Designing a minibinder against a UbiC transcription regulator-associated domain

The target is the UbiC transcription regulator-associated domain-containing protein from Companilactobacillus paralimentarius.

Target sequence: MNLETAREVPSLIKKQLQLRGDESLWKLERLRLGNGEPLTHEEIYLQKRFVPDLTKENAATSLFKMIEKNISIAYASQELEAVILEGKVSELLKSKPGEPTFLAHTTSYSADGYPVLHDESYYRSDKYSFHNILYRHH

Starting minibinder, 90 residues: MTREEAEKKVDELFDEFEKLVEEYGLKDVEVWMGLDEVEAYERKSFVITVVLYDKKRGKIYSFRIIAEKITKPVREHAIRKFKEVLDKAR

Predicted starting complex, target first:
């Protein structure tokens, strides 16, 4: 669990959050467990003005409650990709070298379509799968 | 929002996506959509999955929208995102 002022925010994330360039951001890192084992590692970016009173304690258990004191989250938009991780995130997830992970890019929006937070979440592919039923409408 | 209401909204989106494919002049693409229900934020939510299969390049583009209700802003977001995907398939 880590909470800090974001530095060197990637340009893609700046674009997804529709930043002007002078905003102060939180960067939040969380490791999620399932049955005591790592499942996901989350990296979350959001403007401090939405949650000025955020702490490590309340971010770990109550992040969406803290956000919704100031702005409601109405929907999210998500894209998934497969990646091979190395370094700190791979170690935290206890993944084997060369095994793929799922990376989910998720932006959460207010009811009027304003981006509130952006989440980069890494899922262990041996512990997690995505299921869909798709229909061709043609 | 009921499942039936959400299905109608997804069908309307699909019709709009088909019109956009024609407007973009794309002939070697397929659009696939799905509607699922999940629990998100301690509430039931719908997940709209959109897939564009670009046969010419052998590539698949996809995105998902998660929402309790398929509102006008959700619909507008889905259309904007789909246009971004179509630009990649051009």
């Amino acid at each position: 669990m880590n909470l800090e002022t974001a530095r060197e925010v990637p340009s893609l994330i700046k674009k997804q959050l529709q930043l002007r360039g002078d905003e102060s951001l939180w960067k939040l890192e969380r490791l999620r467990l399932g049955n005591g084992e790592p499942l996901t590692h989350e990296e979350i970016y959001l403007q401090k003005r939405f949650v000025p009173d955020l702490t490590k304690e309340n971010a770990a258990t109550s992040l969406f409650k803290m956000i919704e004191k100031n702005i409601s989250i109405a929907y999210a938009s998500q894209e998934l990709e497969a990646v091979i991780l190395e370094g700190k995130v791979s170690e935290l997830l206890k993944s084997k070298p060369g095994e793929p992970t799922f990376l989910a890019h998720t932006t959460s929006y207010s009811a009027d379509g304003y981006p509130v937070l952006h989440d980069e979440s890494y899922y262990r592919s041996d512990k997690y799968s995505f299921h869909n039923i798709l229909y061709r409408h043609h | 929002m009921t499942r039936e209401e959400a299905e109608k909204k997804v069908d309307e989106l699909f019709d709009e996506f088909e019109k956009l494919v024609e407007e973009y002049g794309l002939k070697d693409v397929e659009v696939w959509m799905g509607l699922d229900e999940v629990e998100a934020y301690e509430r039931k939510s719908f997940v709209i999955t959109v897939v564009l299969y670009d046969k010419k390049r052998g590539k698949i583009y996809s995105f998902r929208i998660i929402a309790e209700k398929i509102t006008k802003p959700v619909r507008e977001h889905a259309i904007r995102k789909f246009k971004e995907v179509l630009d990649k398939a051009r």

All structures and changes in binding described here are computed predictions, and none has been checked by measurement.

What happens with phenylalanine in place of Tyr41, in a loop of the starting binder? The predicted effect is positive. Tyrosine rests against target Phe64, while phenylalanine also reaches target Ile73, Tyr75 and Ala76. Losing the hydroxyl probably lets the ring settle into this largely nonpolar patch, and nearby binder Arg43 gains a hydrogen bond to the backbone of target Ile73. This candidate becomes the template, the best design so far, on which further mutations are made.

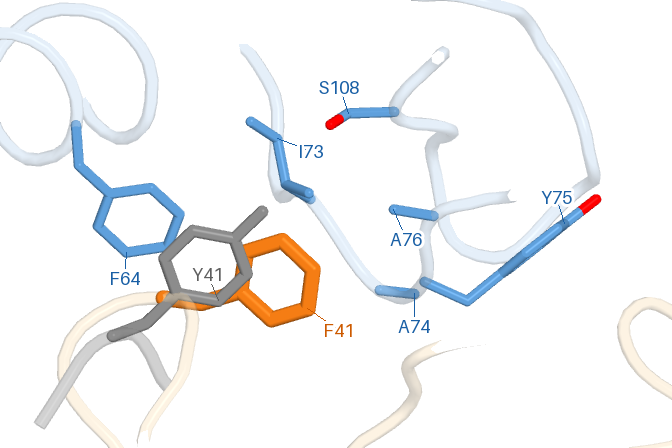
Phenylalanine (orange) in place of binder Tyr41 (gray), with target residues in blue, including Phe64, Ile73, Tyr75 and Ala76. Throughout, dashed lines are the polar contacts of just the one model drawn; only those that persist from model to model count as bonds in the text.

How does the template respond to glutamate in place of Asp11 in the first helix and lysine in place of His77 in the second? The pair is predicted to be neutral and is not kept. Asp11 only grazes target His137, and glutamate finds no lasting partner. Lysine preserves the histidine's packing against target Tyr75 and Tyr109, but hydrogen-bonds to Tyr109 instead of target Ser77, possibly an even trade.

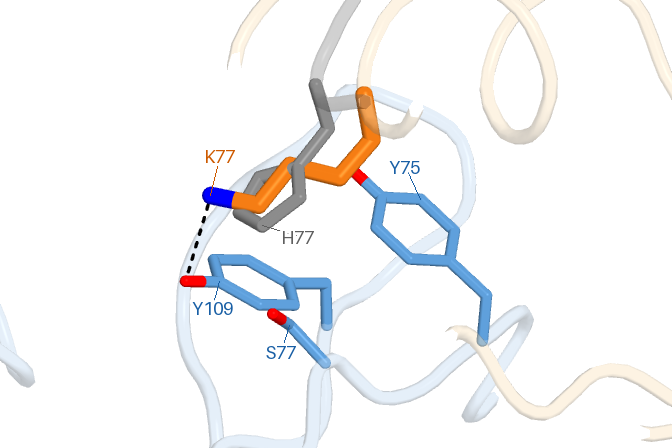
Lysine in place of binder His77, with target Tyr75, Ser77 and Tyr109.

What about glutamine in place of Glu18, in the first helix, with isoleucine in place of His77? This candidate is a far poorer predicted binder, and the template stays. Glu18 only brushes target His137 and His138, while His77 has a hydrogen bond to target Ser77 that isoleucine cannot make. The new complex cannot be modelled reliably, so no new contacts show which mutation is responsible.

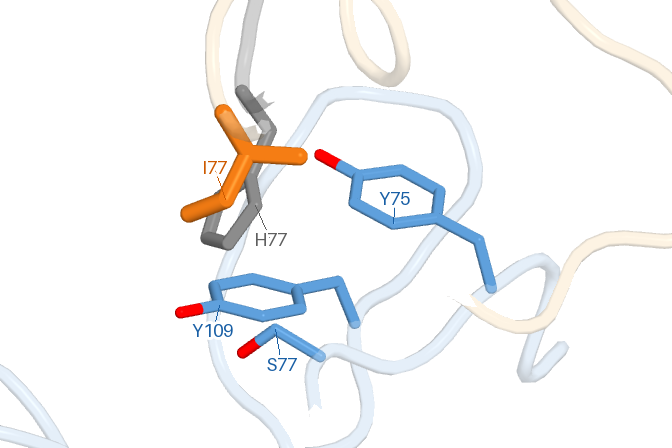
Isoleucine in place of binder His77, with target Tyr75, Ser77 and Tyr109.

What follows from glutamate in place of Gly34 in the binder's first strand and lysine in place of Arg64 in its third? The predicted effect is strongly negative, and both are dropped. In the template, Gly34 lies close to target Ile133 and Leu134, and Arg64 hydrogen-bonds to target Gln78. A charged side chain may not fit where glycine sits, but this candidate has no dependable placement on the target, and either mutation could be the cause.

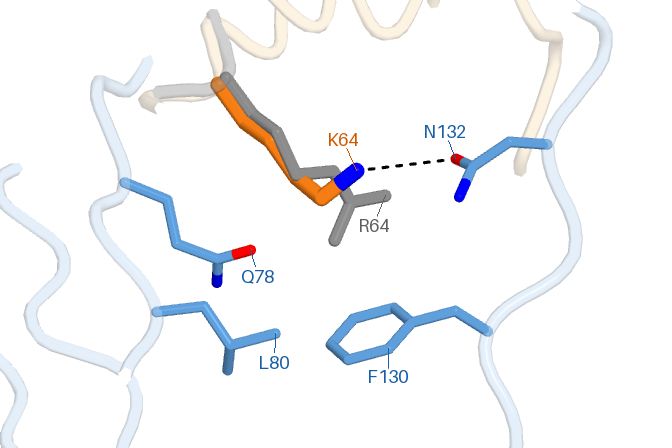
Lysine in place of binder Arg64, with target Gln78, Leu80, Phe130 and Asn132.

What does leucine in place of His77 do on its own? It is predicted to be neutral, so histidine stays. Leucine still lies against target Tyr75 and Tyr109, but the hydrogen bond to target Ser77 goes, as does the salt bridge from binder Lys81 to target Glu79. Gains elsewhere, including a backbone hydrogen bond between binder Val31 and target His137, may compensate. The bond to Ser77 therefore seems dispensable.

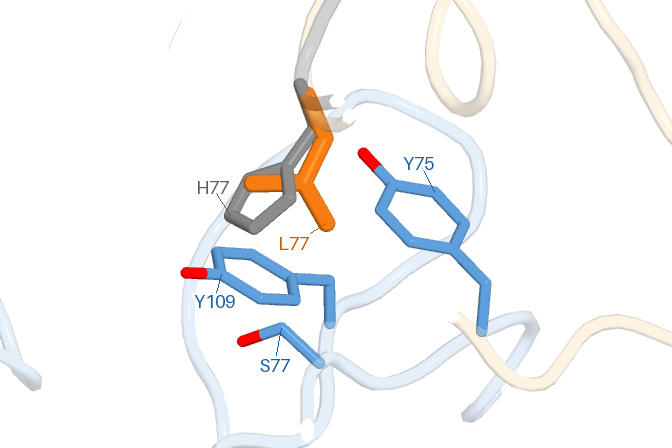
Leucine in place of binder His77, with target Tyr75, Ser77 and Tyr109.

How does a candidate fare with histidine in place of Phe14 and glutamate in place of Pro73? It is a better predicted binder and becomes the template. In the first helix, histidine touches target Arg136 and His137 just as phenylalanine does. In the second, proline hardly reaches the target, whereas glutamate hydrogen-bonds to target Tyr75 and lies along the target loop of Ala111, Asp112 and Gly113. Binder His77 also gains a hydrogen bond to Tyr75. The contacts suggest that glutamate's reach and ability to accept a hydrogen bond matter, although this candidate cannot separate the two mutations.

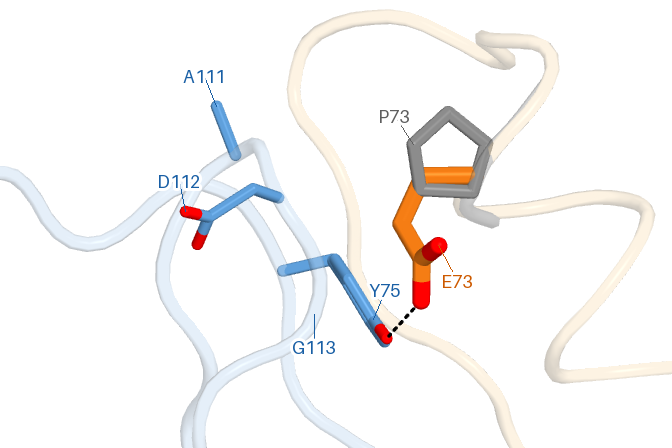
Glutamate in place of binder Pro73, with target Tyr75, Ala111, Asp112 and Gly113.

Does aspartate in place of Glu18 change anything? The predicted effect is neutral, and the template stands. Both acids only skim target His137, so shortening the side chain probably has little to disturb.

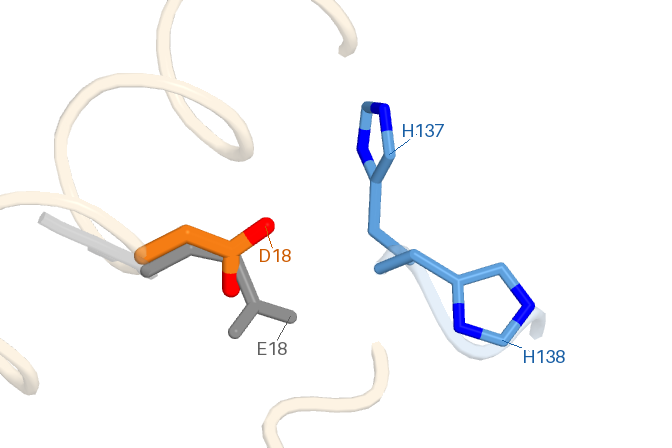
Aspartate in place of binder Glu18, with target His137 and His138.

What comes of glutamine in place of His77 and methionine in place of Arg80, both in the second helix? The pair is predicted to be strongly deleterious and is discarded. Glutamine stays against target Tyr75 and Tyr109 and hydrogen-bonds to the latter, but lacks the histidine's bonds to target Tyr75 and Ser77. Methionine gives up the arginine's faint touch on Tyr75, and binder Glu73 loses its hydrogen bond to that same residue. Disruption of the polar network around Tyr75 is a plausible cause, though neither mutation can be blamed alone.

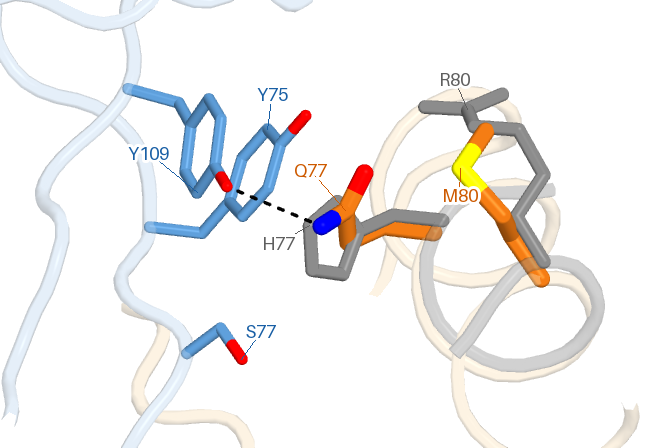
Glutamine and methionine in place of binder His77 and Arg80, with target Tyr75, Ser77 and Tyr109.

What if the binder has methionine in place of Phe41 and glycine in place of Arg64? The predicted effect is negative, and neither is kept. Methionine meets target Phe64 and Tyr75 but misses Ile73 and Ala76, which the ring reaches. Glycine keeps the backbone pairing with target Gln78 but has no side chain to hydrogen-bond with, and it generally makes strands less stable. Either change could account for the decline.

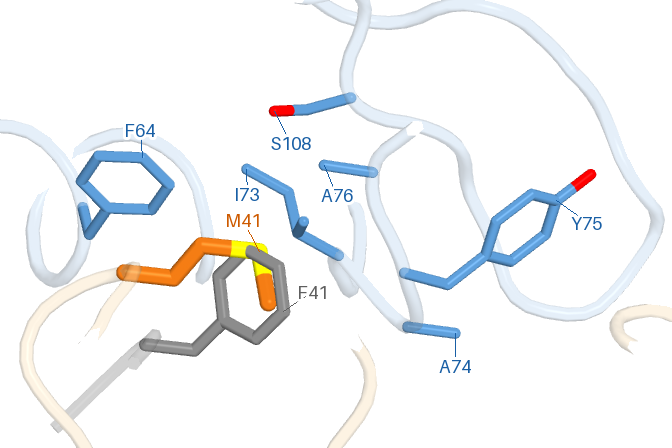
Methionine in place of binder Phe41, with target residues including Phe64, Ile73, Tyr75 and Ala76.

How does tyrosine in place of Trp32, in the first strand, compare with the template? It is predicted to be neutral, and tryptophan remains. Either ring lies across target Leu134, Tyr135 and Arg136, suggesting that the smaller aromatic face covers this stretch adequately.

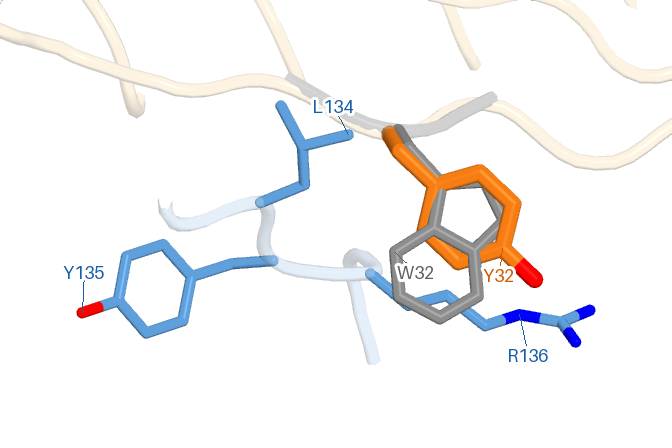
Tyrosine in place of binder Trp32, with target Leu134, Tyr135 and Arg136.

What is the effect of lysine in place of Val85, in the second helix? The mutation is predicted to be beneficial, and this candidate becomes the template. Valine makes no persistent contact with the target, while the longer, positively charged lysine forms a salt bridge with target Glu79. No other contact changes, so this charge pairing is the likely source of the gain.

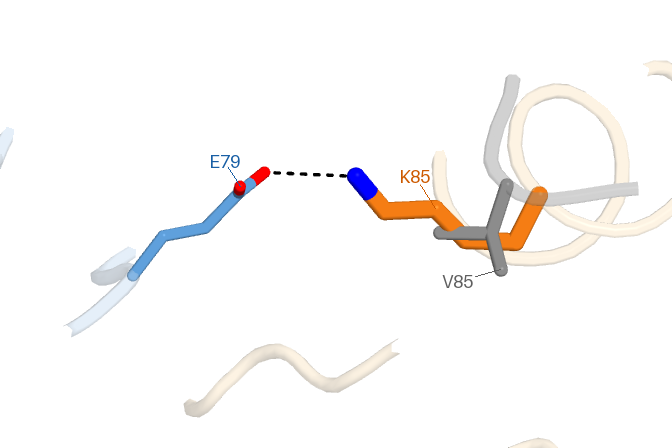
Lysine in place of binder Val85, with target Glu79.

With Lys85 present, what does tyrosine in place of Trp32 do? The predicted effect is again neutral, and the template is unchanged. Tyrosine covers target Leu134, Tyr135 and Arg136 as tryptophan does, so the new salt bridge does not appear to alter what this position needs.

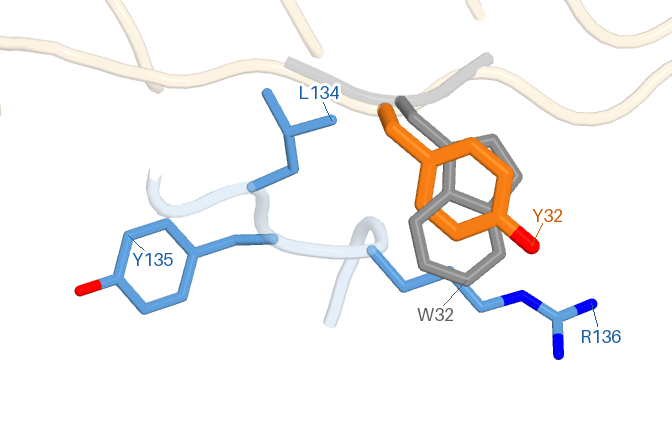
Tyrosine in place of binder Trp32, beside target Leu134, Tyr135 and Arg136.

And aspartate in place of Glu18 on this template? The candidate is a comparable predicted binder and is not adopted. Here glutamate rests against target His137, while the shorter aspartate scarcely reaches it. That contact seems to contribute little.

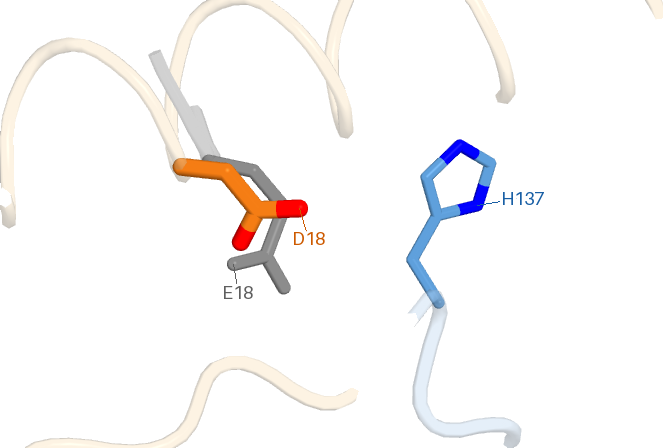
Aspartate in place of binder Glu18, with target His137.

What happens when a loop charge is reversed, with arginine in place of Glu42? The mutation is predicted to be neutral, so glutamate stays. Glutamate leans on target Phe64, whereas arginine holds no stable contact. The interface apparently depends little on either this packing or the sign of the charge.

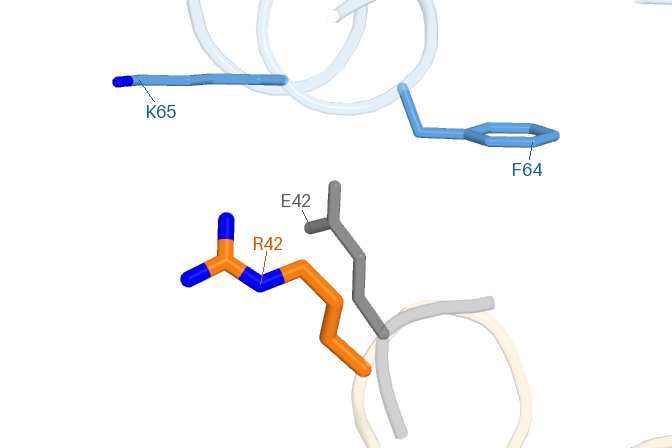
Arginine in place of binder Glu42, with target Phe64 and Lys65.

How does the binder fare with aspartate in place of Glu73? It is a poorer predicted binder, and glutamate is retained. Glutamate hydrogen-bonds to target Tyr75 and fits against target Asp112 and Gly113, but aspartate makes only glancing contact in this region. Binder His77 also loses its hydrogen bond to Tyr75. Since the charge is the same and the side chain is one methylene shorter, reach is probably what counts.

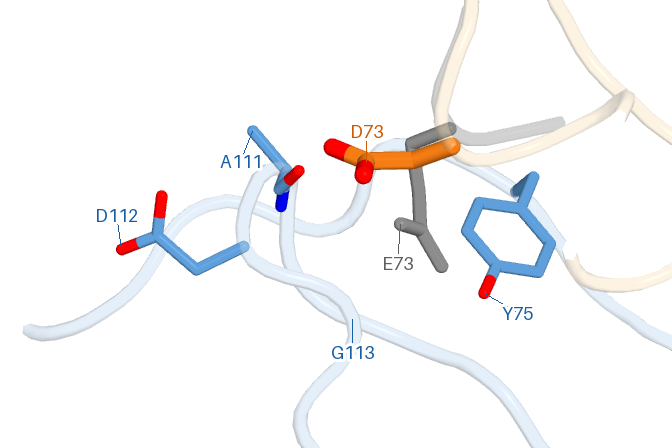
Aspartate in place of binder Glu73, with target Tyr75, Ala111, Asp112 and Gly113.

What about phenylalanine in place of Val74, next along the second helix? The predicted effect is negative, and the template stays. Valine sits against target Tyr75, which the larger ring only grazes. Binder Glu73 loses its hydrogen bond to Tyr75 and its contact with target Asp112, and binder Ile66 no longer packs against target Ala76. The ring may be too bulky for this spot and displace its neighbours.

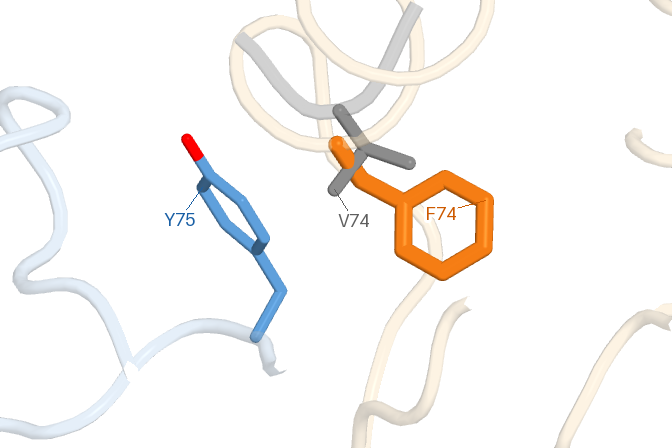
Phenylalanine in place of binder Val74, with target Tyr75.

What results from glutamine in place of Glu18 together with leucine in place of Ile65, in the third strand? The pair is predicted to be neutral and is not carried forward. Glutamine maintains the contact with target His137. Leucine meets target Ser77 more fully than isoleucine does, while binder Ile66 loses its packing against target Ala76. That glutamine is tolerated here hints that isoleucine at position 77 explains the earlier decline when the two are paired, although the templates differ.

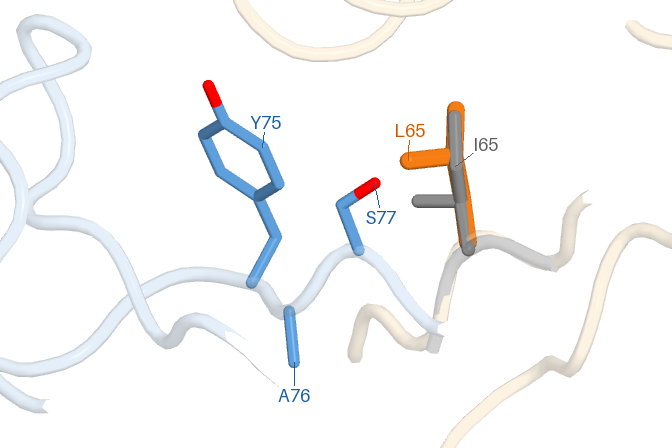
Leucine in place of binder Ile65, with target Tyr75, Ala76 and Ser77.

Does threonine in place of His14 make a difference? The predicted effect is neutral, and histidine stays. Threonine keeps the contact with target His137 but not Arg136, and binder Asp15 loses its hydrogen bond to His137. New contacts from binder Val31 and Met33 to the same end of the target may offset this. Position 14 evidently need not be histidine, which fits the idea that Glu73 supplies their joint gain.

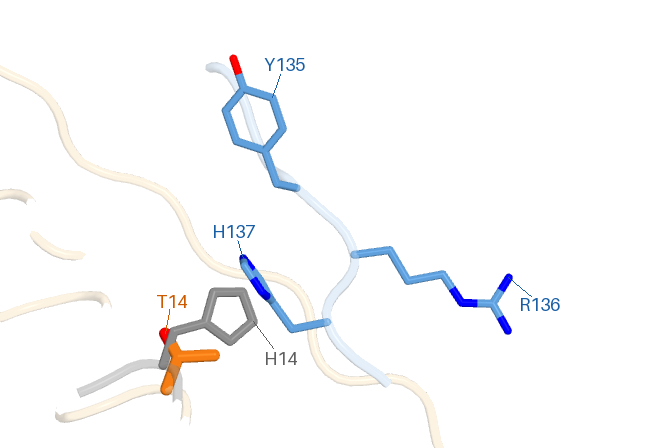
Threonine in place of binder His14, with target Tyr135, Arg136 and His137.

The best design overall carries histidine in place of Phe14, phenylalanine in place of Tyr41, glutamate in place of Pro73 and lysine in place of Val85. It is a far better predicted binder than the start, and its interface is modelled with confidence.

Final sequence: MTREEAEKKVDELHDEFEKLVEEYGLKDVEVWMGLDEVEAFERKSFVITVVLYDKKRGKIYSFRIIAEKITKEVREHAIRKFKEKLDKAR

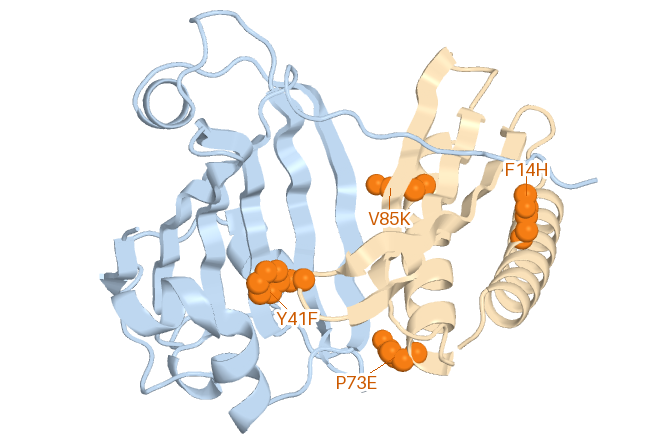
The whole final complex, with the target pale blue, the binder pale orange and the side chains that differ from the start as orange spheres.

The predictions favor a binder whose strands pair with the target backbone, Met33 with target Tyr135, Arg64 with target Gln78 and Ile66 with target Ala76. Around target Tyr75, they favor a long hydrogen-bond acceptor, glutamate, at binder position 73 and a compact nonpolar side chain at 74. Histidine at 77 joins this network, though lysine and leucine are tolerated before Glu73 is introduced. Lysine at binder position 85 is favored alongside Lys81 to pair with target Glu79. Phenylalanine is preferred to tyrosine at binder position 41, probably for nonpolar packing near target Phe64, although it is not among the steady contacts of the final model. Binder position 32 accepts either tryptophan or tyrosine, and positions 14, 18 and 42 allow some variety.

The predictions argue against shortening binder Glu73 or putting a bulky ring at position 74. They also disfavor the combinations that replace Arg64 along with Gly34 or Phe41, and those that put isoleucine or glutamine at position 77, though each of these warnings rests on paired mutations.